The target is the cold shock-like protein CspE.

Target sequence: MSKIKGNVKWFNESKGFGFITPEDGSKDVFVHFSAIQSNGFKTLAEGQSVEFEITEGAKGPSAANVISL

Starting binder, a nanobody numbered sequentially along its chain: QVQLQESGGGTVQPGGSLKLSCSAAPELASYISLMGWFRQAPGQEREFVAGIYMRSGIAYYADSVKGRFTISRDNAMNAVYLQMNSVKAEDTAVYYCAAYVKFRSSSGSEYVHYWGQGTQVTVSS

Modelled complex:
């Protein structure tokens, strides 16, 4: 799977989901906390740099294997 | 001042159960978005065990404890619990309560981790 870089647009810490803006200019991508590859809390901060893959989710494309940079 | 306080650690036989508790100071409680448990065995790095979103109650676990440990919350007491079932020798560690906190300030959002002092869990053979 090809890795894509982007920045977290926003992440709702109460519900565990948000959106990532890819750096290549493509449309924002949905991210659920379960896609976060973390050795700690599964959460993201606004503006955080990430690397991720895009997969097809139930309601369109979703981020997978999200890694903090 | 004490921000997070753990209790409930002790010695338990393999296959047994133990419940850990952690309460947050009242002044911190309204800012906490996530709480959870980490653990550290001698000679190893601190590792994530379980986390819970405080408003929604959605919980998630490290693979090594999934199906055996359950995290839960008590919003009235600003507390979280770790029910440890079917414990193994590998679960022996100091268990740390942790909180992920978001503050709004004039310069934007601030993100802070708070840590408890730790409580020892020992699984005796």
């Amino acid at each position: 799977m090809s890795k894509i870089k982007g920045n977290v647009k926003w992440f709702n810490e109460s519900k565990g989901f948000g959106f990532i803006t890819p750096e290549d200019g493509s449309k924002d991508v949905f991210v659920h906390f379960s896609a976060i590859q973390s050795n700690g809390f599964k959460t993201l901060a606004e503006g955080q740099s990430v690397e991720f893959e895009i997969t097809e989710g139930a309601k369109g494309p979703s981020a997978a294997n999200v890694i903090s940079l | 001042q004490v921000q997070l306080q753990e209790s409930g650690g002790g010695t338990v036989q393999p296959g047994g159960s133990l419940k850990l508790s952690c309460s947050a100071a009242p002044e911190l409680a309204s800012y906490i978005s996530l709480m959870g448990w980490f653990r550290q065995a001698p000679g190893q790095e601190r590792e994530f065990v379980a986390g819970i979103y405080m408003r929604s109650g959605i919980a998630y676990y490290a693979d090594s404890v999934k199906g055996r440990f359950t995290i839960s919350r008590d919003n009235a007491m600003n507390a979280v619990y770790l029910q440890m079932n079917s414990v193994k020798a590998e679960d022996t560690a100091v268990y740390y309560c942790a909180a992920y906190v978001k503050f709004r300030s004039s310069s934007g959002s601030e993100y802070v981790h708070y840590w408890g002092q730790g409580t020892q869990v020992t699984v005796s053979s």

All structures and binding effects here are computed rather than measured, and may be mistaken.

## Variant 1: G36F/Y53F/Y111L

For the G36F/Y53F/Y111L variant, predicted affinity relative to the baseline, the starting design, falls sharply. In the baseline, binder G36 (CDR1) grazes target F41, Y53 (CDR2) lies against target E13, G16 and F33 and hydrogen-bonds to the K42 backbone, and Y111 (CDR3) rests on target A45. The variant has no reliable placement. A ring at 36 may crowd F41, but the three mutations cannot be separated.

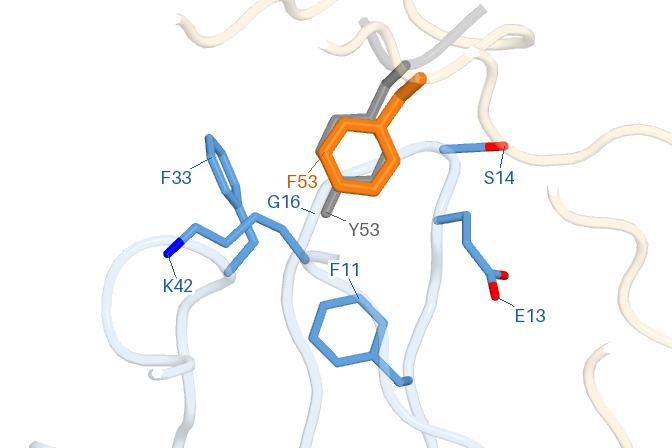
Y53F near target E13, G16, F33 and K42, with the old side chain gray, the new one orange and target residues blue. Only one of the repeated predictions is pictured each time, with dashes for its possible hydrogen bonds; some don't hold up in repeat predictions, and the text doesn't count them.

## Variant 2: A98W/Y111I

The predicted effect of A98W/Y111I on binding is negative. In the baseline's CDR3, the small A98 meets target F41 and Y111 meets target A45. The variant's binding mode is uncertain. Tryptophan may be too large for the space beside F41, though the lost ring at 111 could also matter.

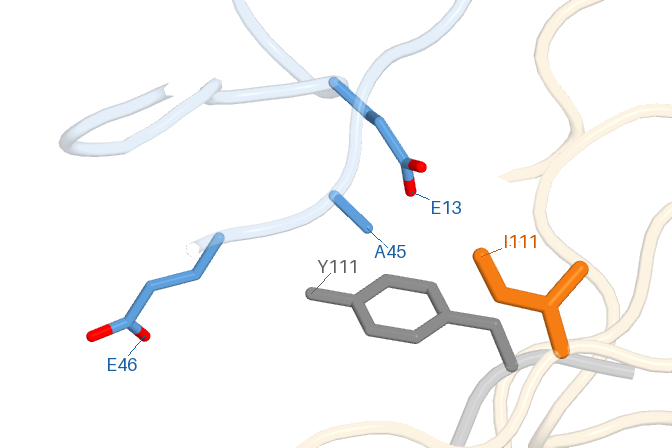
Y111I with target E13, A45 and E46.

## Variant 3: Y53E/Y60G

In the Y53E/Y60G variant, modelled recognition of the target is poorer than in the baseline. Both CDR2 tyrosines contact target F33 and hydrogen-bond to the target's K42 backbone. Without them, no dependable pose emerges. A carboxylate and a glycine probably make a poor cover for a phenylalanine ring.

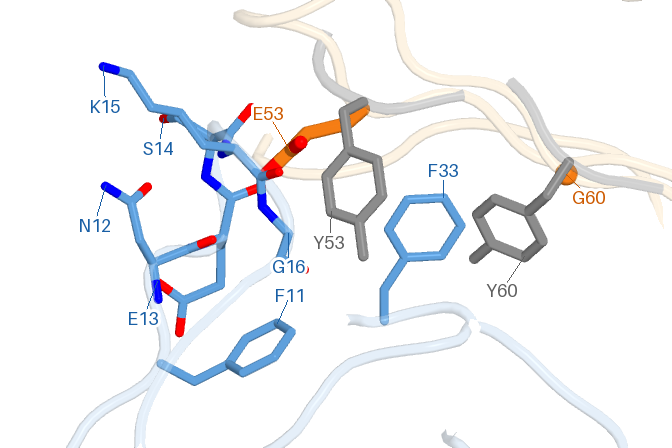
Y53E/Y60G laid onto the baseline pose, with target E13, G16 and F33.

## Variant 4: L34W

For the L34W variant, predicted affinity drops far below the baseline. Binder L34, in CDR1, sits against target F41, and with tryptophan there the complex cannot be modelled with confidence. Both side chains are hydrophobic, so the likely problem is the size and rigidity of the indole.

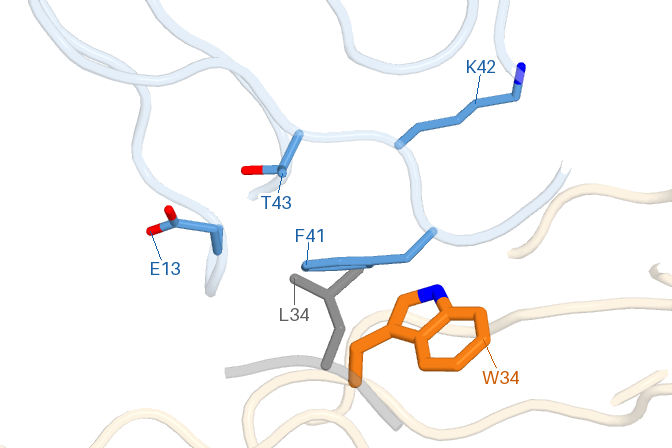
L34W with target E13, F41, K42 and T43.

## Variant 5: Y53F

The predicted effect of Y53F on binding is positive. Binder F53 keeps the tyrosine's contacts with target E13, G16 and F33, and gives up the hydrogen bond to the K42 backbone. The ring seems to be the useful part, and the hydroxyl's bond may not repay the cost of taking it out of water. This also points to G36F or Y111L as the trouble in variant 1. Y53F enters the baseline.

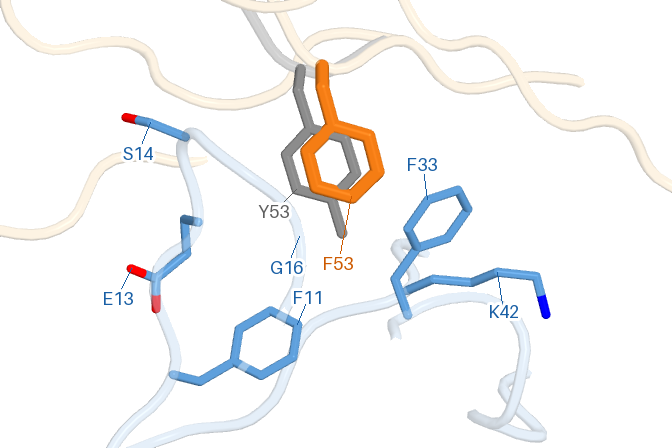
Y53F with target E13, G16, F33 and K42.

## Variant 6: L34Y/Y111T

In the L34Y/Y111T variant, predicted recognition is much poorer than in the baseline. There, binder L34 touches target E13 and F41, while Y111 touches target A45 and hydrogen-bonds to the E46 backbone. The variant finds no convincing pose. Tyrosine at 34 may overfill the site, as tryptophan seemed to, and threonine at 111 lacks the old side chain's reach.

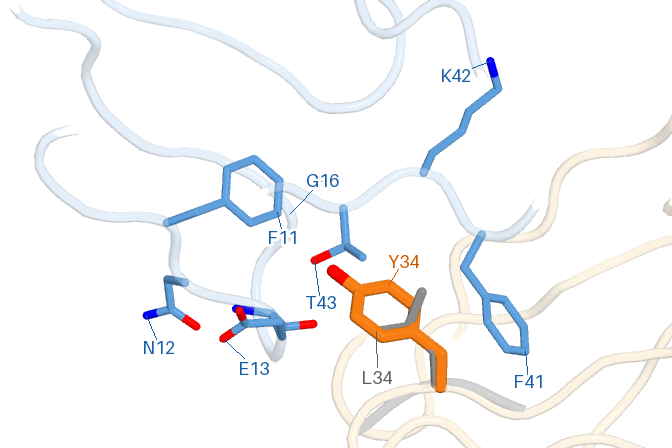
L34Y laid onto the baseline pose, with target E13, F41, K42 and T43.

## Variant 7: S33D/L34I/F53L

For the S33D/L34I/F53L variant, computed affinity falls steeply. Baseline S33, L34 and F53 all contact target E13, with L34 also on target F41 and F53 on target G16 and F33. The variant's placement is unresolved. Aspartate could repel E13, isoleucine branches closer to the backbone, and leucine removes a flat ring, so any of them may contribute.

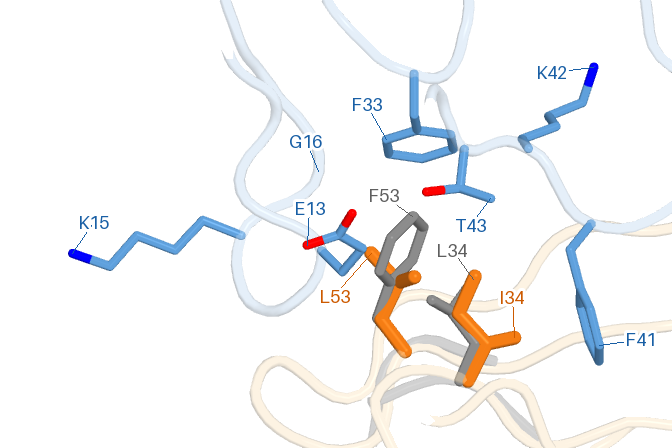
L34I and F53L laid onto the baseline pose, with target E13, G16, F33 and F41.

## Variant 8: S33L

The predicted effect of S33L on binding is about neutral. Leucine at this CDR1 position leans on target E13, as serine does. Binder L34 gains contact with target T43 and binder Y111 gains a hydrogen bond to E13, while framework F48 loses target G40. These shifts may cancel out. The baseline keeps S33.

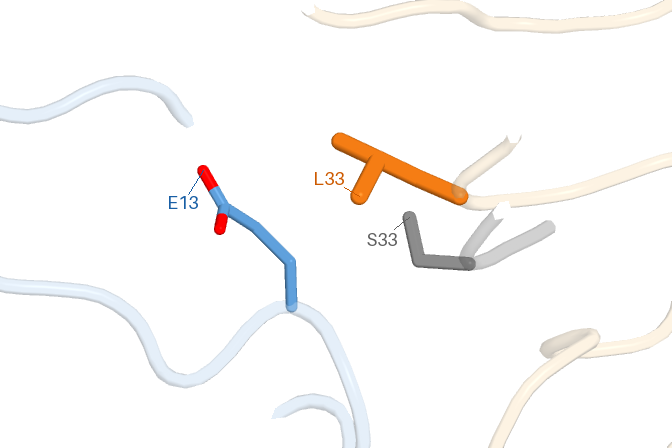
S33L with target E13.

## Variant 9: L34Q/H113D

In the L34Q/H113D variant, predicted recognition is improved over the baseline. Binder Q34 gives up leucine's contact with target E13, stays against target F41 and adds a hydrogen bond to the K42 backbone. In CDR3, D113 only brushes F41, which histidine contacted more fully. Binder S33 now hydrogen-bonds to E13.

Glutamine plausibly suits the site because its slim chain fits beside the ring while its amide reaches the backbone, though neither mutation is tested alone. Both are carried forward.

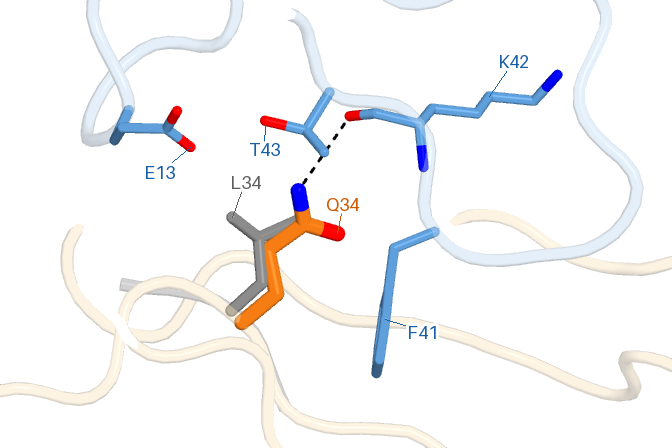
L34Q with target E13, F41, K42 and T43.

## Variant 10: Q34H/S56A/Y100S

For the Q34H/S56A/Y100S variant, predicted affinity falls a long way, and the pose shifts. Binder H34 touches target F41 and T43 and hydrogen-bonds to E13, but no longer to the K42 backbone. A56 (CDR2) loses serine's bond to the target's S14 backbone, and S100 (CDR3) keeps F41 but loses T43.

Binder F48 and V112 gain contact with F41, but Y60 leaves target F33, Y111 leaves target A45 and S33 loses its bond to E13. The new contacts appear not to replace the old anchors.

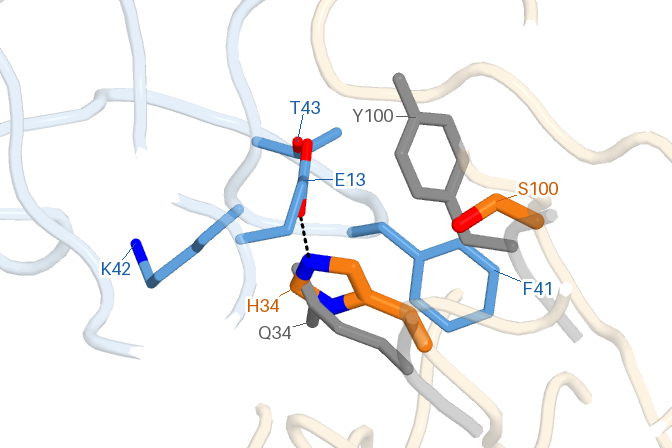
Q34H and Y100S with target E13, F41, K42 and T43.

## Variant 11: S107G/V112L

The modelled effect of S107G/V112L on binding is essentially neutral. Neither CDR3 position contacts the target consistently, before or after, which probably explains the tolerance. The baseline is unchanged.

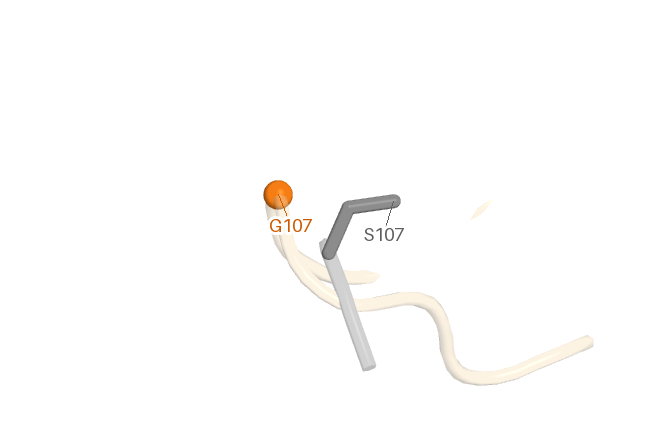
S107G, with no target residue close enough to be drawn.

## Variant 12: S56N/Y100E

In the S56N/Y100E variant, predicted recognition is poorer than in the baseline. Binder N56 keeps the bond to the target's S14 backbone, and E100 still meets target F41 and T43. Binder K102 regains a salt bridge to target E13 that the starting design had, Y111 reaches T43, and S33 loses its bond to E13. The contacts do not clearly explain the decline, but a carboxylate is probably a worse neighbour for F41 than a ring.

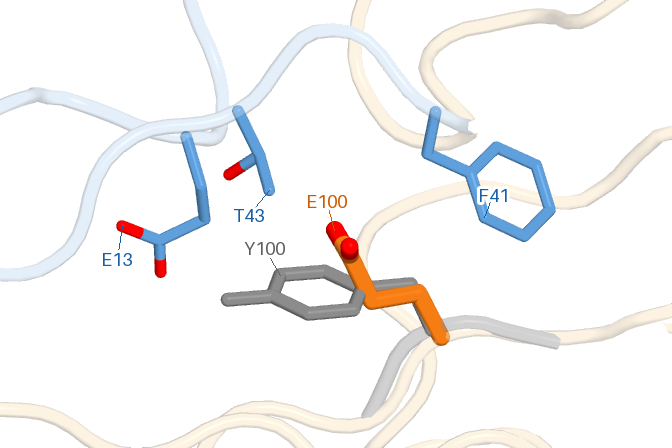
Y100E with target E13, F41 and T43.

## Variant 13: G36L

For the G36L variant, predicted affinity falls sharply. Binder G36 lies just within reach of target F41, and leucine there leaves the pose uncertain. Together with G36F in variant 1, this suggests that F41 needs the room that glycine leaves open.

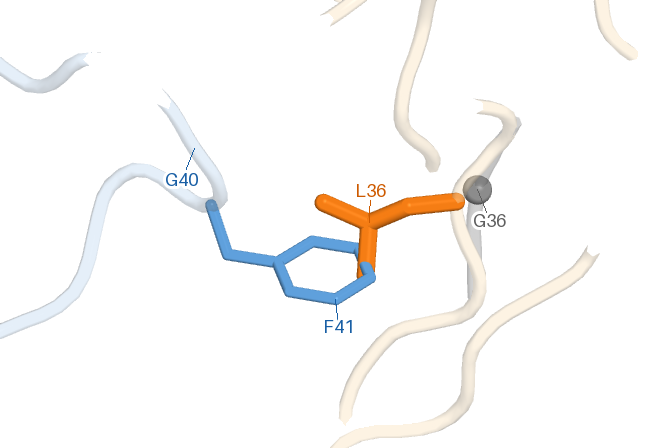
G36L laid onto the baseline pose, with target G40 and F41.

## Variant 14: I58L/Y60N/Y111F

The predicted effect of I58L/Y60N/Y111F on binding is strongly negative. In the baseline, I58 (CDR2) contacts target F33, Y60 spans target F33, F41 and K42 and bonds to the K42 backbone, and Y111 contacts target A45. No trustworthy pose remains. Y60N is the most drastic change and a likely cause, but it is not isolated.

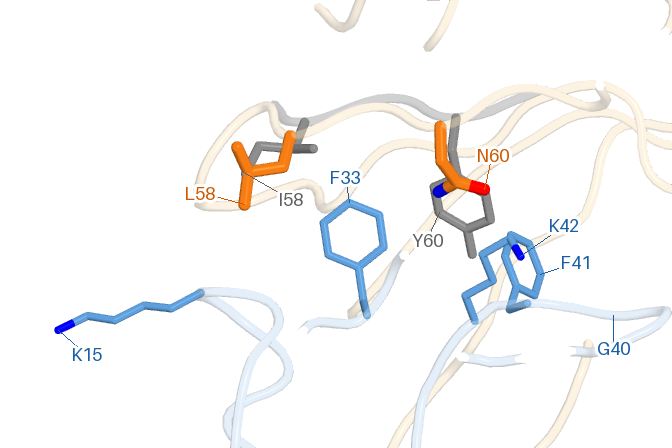
Y60N and I58L with target F33, F41 and K42.

## Variant 15: Q34W

In the Q34W variant, computed recognition is far poorer than in the baseline. The binder gives up the glutamine that touches target F41 and bonds to the K42 backbone, and its placement becomes unreliable. Tryptophan now fares badly here on two backgrounds, which supports a size limit at 34.

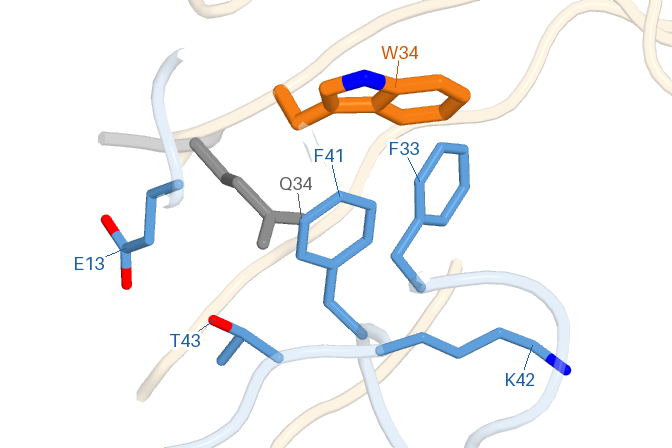
Q34W with target E13, F41, K42 and T43.

## Variant 16: A98P

For the A98P variant, predicted affinity falls. Binder P98 contacts target F41 just as alanine does, so the contacts offer no explanation. Proline restricts the backbone and removes an amide hydrogen, which may disturb the base of CDR3.

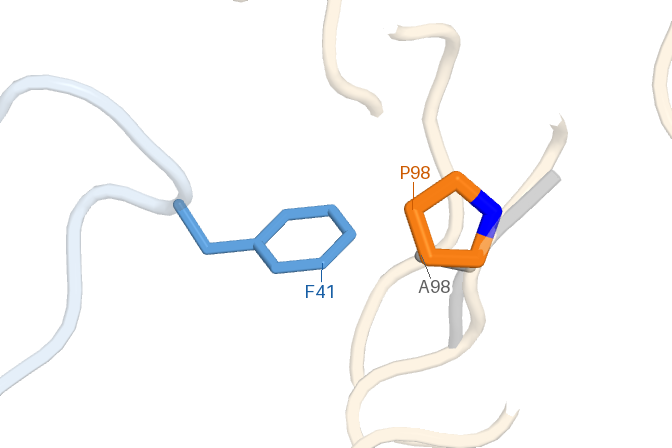
A98P with target F41.

## Variant 17: S33L/S56I/E110I

The predicted effect of S33L/S56I/E110I on binding is positive. Binder L33 trades serine's hydrogen bonds to target E13 for nonpolar contact with it. I56 gives up the bond to the target's S14 backbone and rests against K15. Position 110, in CDR3, makes no lasting target contact as either residue. Binder K102 forms its salt bridge with E13, and Y111 both touches and hydrogen-bonds to E13.

The aliphatic stems of glutamate and lysine can support hydrophobic partners while their charged tips stay available. S33L alone was neutral on an earlier baseline, so the gain may involve the other mutations or the combination. All three are carried forward.

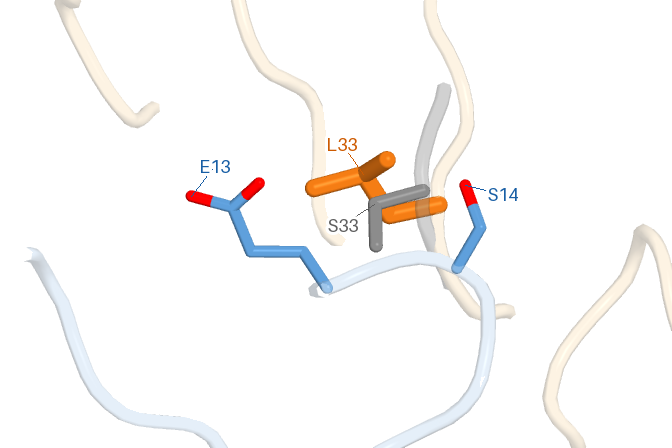
S33L with target E13 and S14.

## Variant 18: M35W/A99P

In the M35W/A99P variant, predicted recognition is much poorer than in the baseline. Binder positions 35 (CDR1) and 99 (CDR3) only skim target F41, before and after. Around them, framework F38 loses target G40, A98 loses F41 and Y111 loses its packing against target E13. Binder L33, Q34 and F48 make new contacts with target S14, the E13 backbone and N39, respectively. The mutations probably act indirectly, by distorting the surface that holds F41.

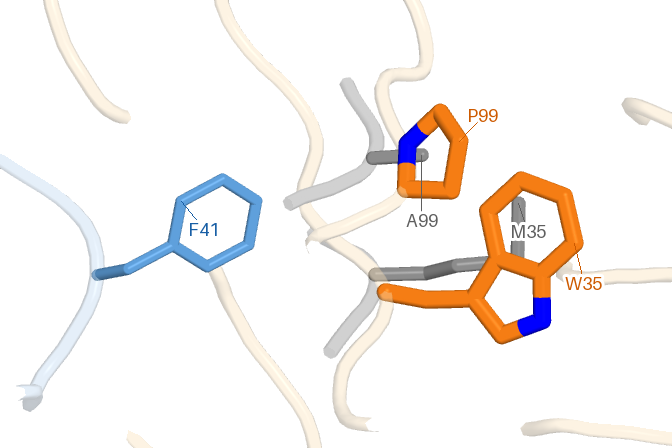
M35W and A99P with target F41.

## Variant 19: Y60E/Y111F

For the Y60E/Y111F variant, predicted affinity falls sharply. Binder E60 still touches target F33 and K42 but loses the bond to the K42 backbone, and F111 stays against target E13 without a hydrogen bond. Binder F48 and R55 lose target G40 and S14, respectively. Unlike the hydroxyl at 53, one or both of these may be worth keeping, though losing the ring at 60 could also account for the drop.

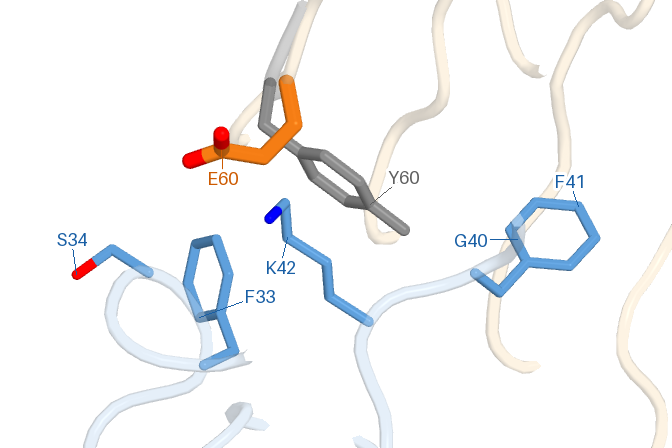
Y60E with target F33, F41 and K42.

## The resulting design

The best design is variant 17, which differs from the start by S33L/L34Q/Y53F/S56I/E110I/H113D. Its predicted binding is far better than the starting design's, and its interface is modelled with confidence.

Final sequence: QVQLQESGGGTVQPGGSLKLSCSAAPELASYILQMGWFRQAPGQEREFVAGIFMRIGIAYYADSVKGRFTISRDNAMNAVYLQMNSVKAEDTAVYYCAAYVKFRSSSGSIYVDYWGQGTQVTVSS

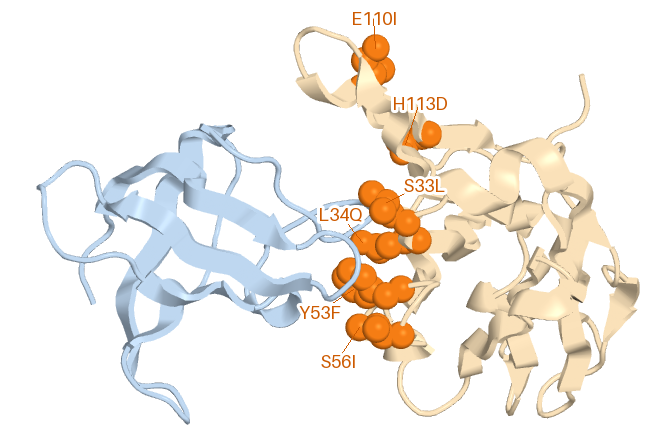
The whole final complex, with the target pale blue, the binder pale orange and the side chains that differ from the start as orange spheres.

## What CspE wants from a binder

The predictions favor a close but uncrowded fit around target G40 and F41. Binder F38 and Y100 supply rings, helped by F48 at G40, while G36 and A98 stay small. Position 34 does best with a slender glutamine that also reaches the target's K42 backbone.

At target F33, they favor a hydrophobic cover of binder F53, I58 and Y60. Position 53 does better without its hydroxyl, whereas Y60 uses its own to bond to the K42 backbone.

Along target E13 to K15, the favored design combines nonpolar contact from binder L33 and I56 with R55 against S14, and gives E13 a salt bridge from K102 and a hydrogen bond from Y111. Every variant replacing Y60, Y100 or Y111 is predicted to bind worse, although each also carries other mutations.

The clearest things to avoid, by these predictions, are tryptophan at 34, bulk at 36 and proline at 98. Combined mutations also argue against acidic residues in place of the interface rings, tyrosine at 34, tryptophan at 98 and the M35W/A99P pair.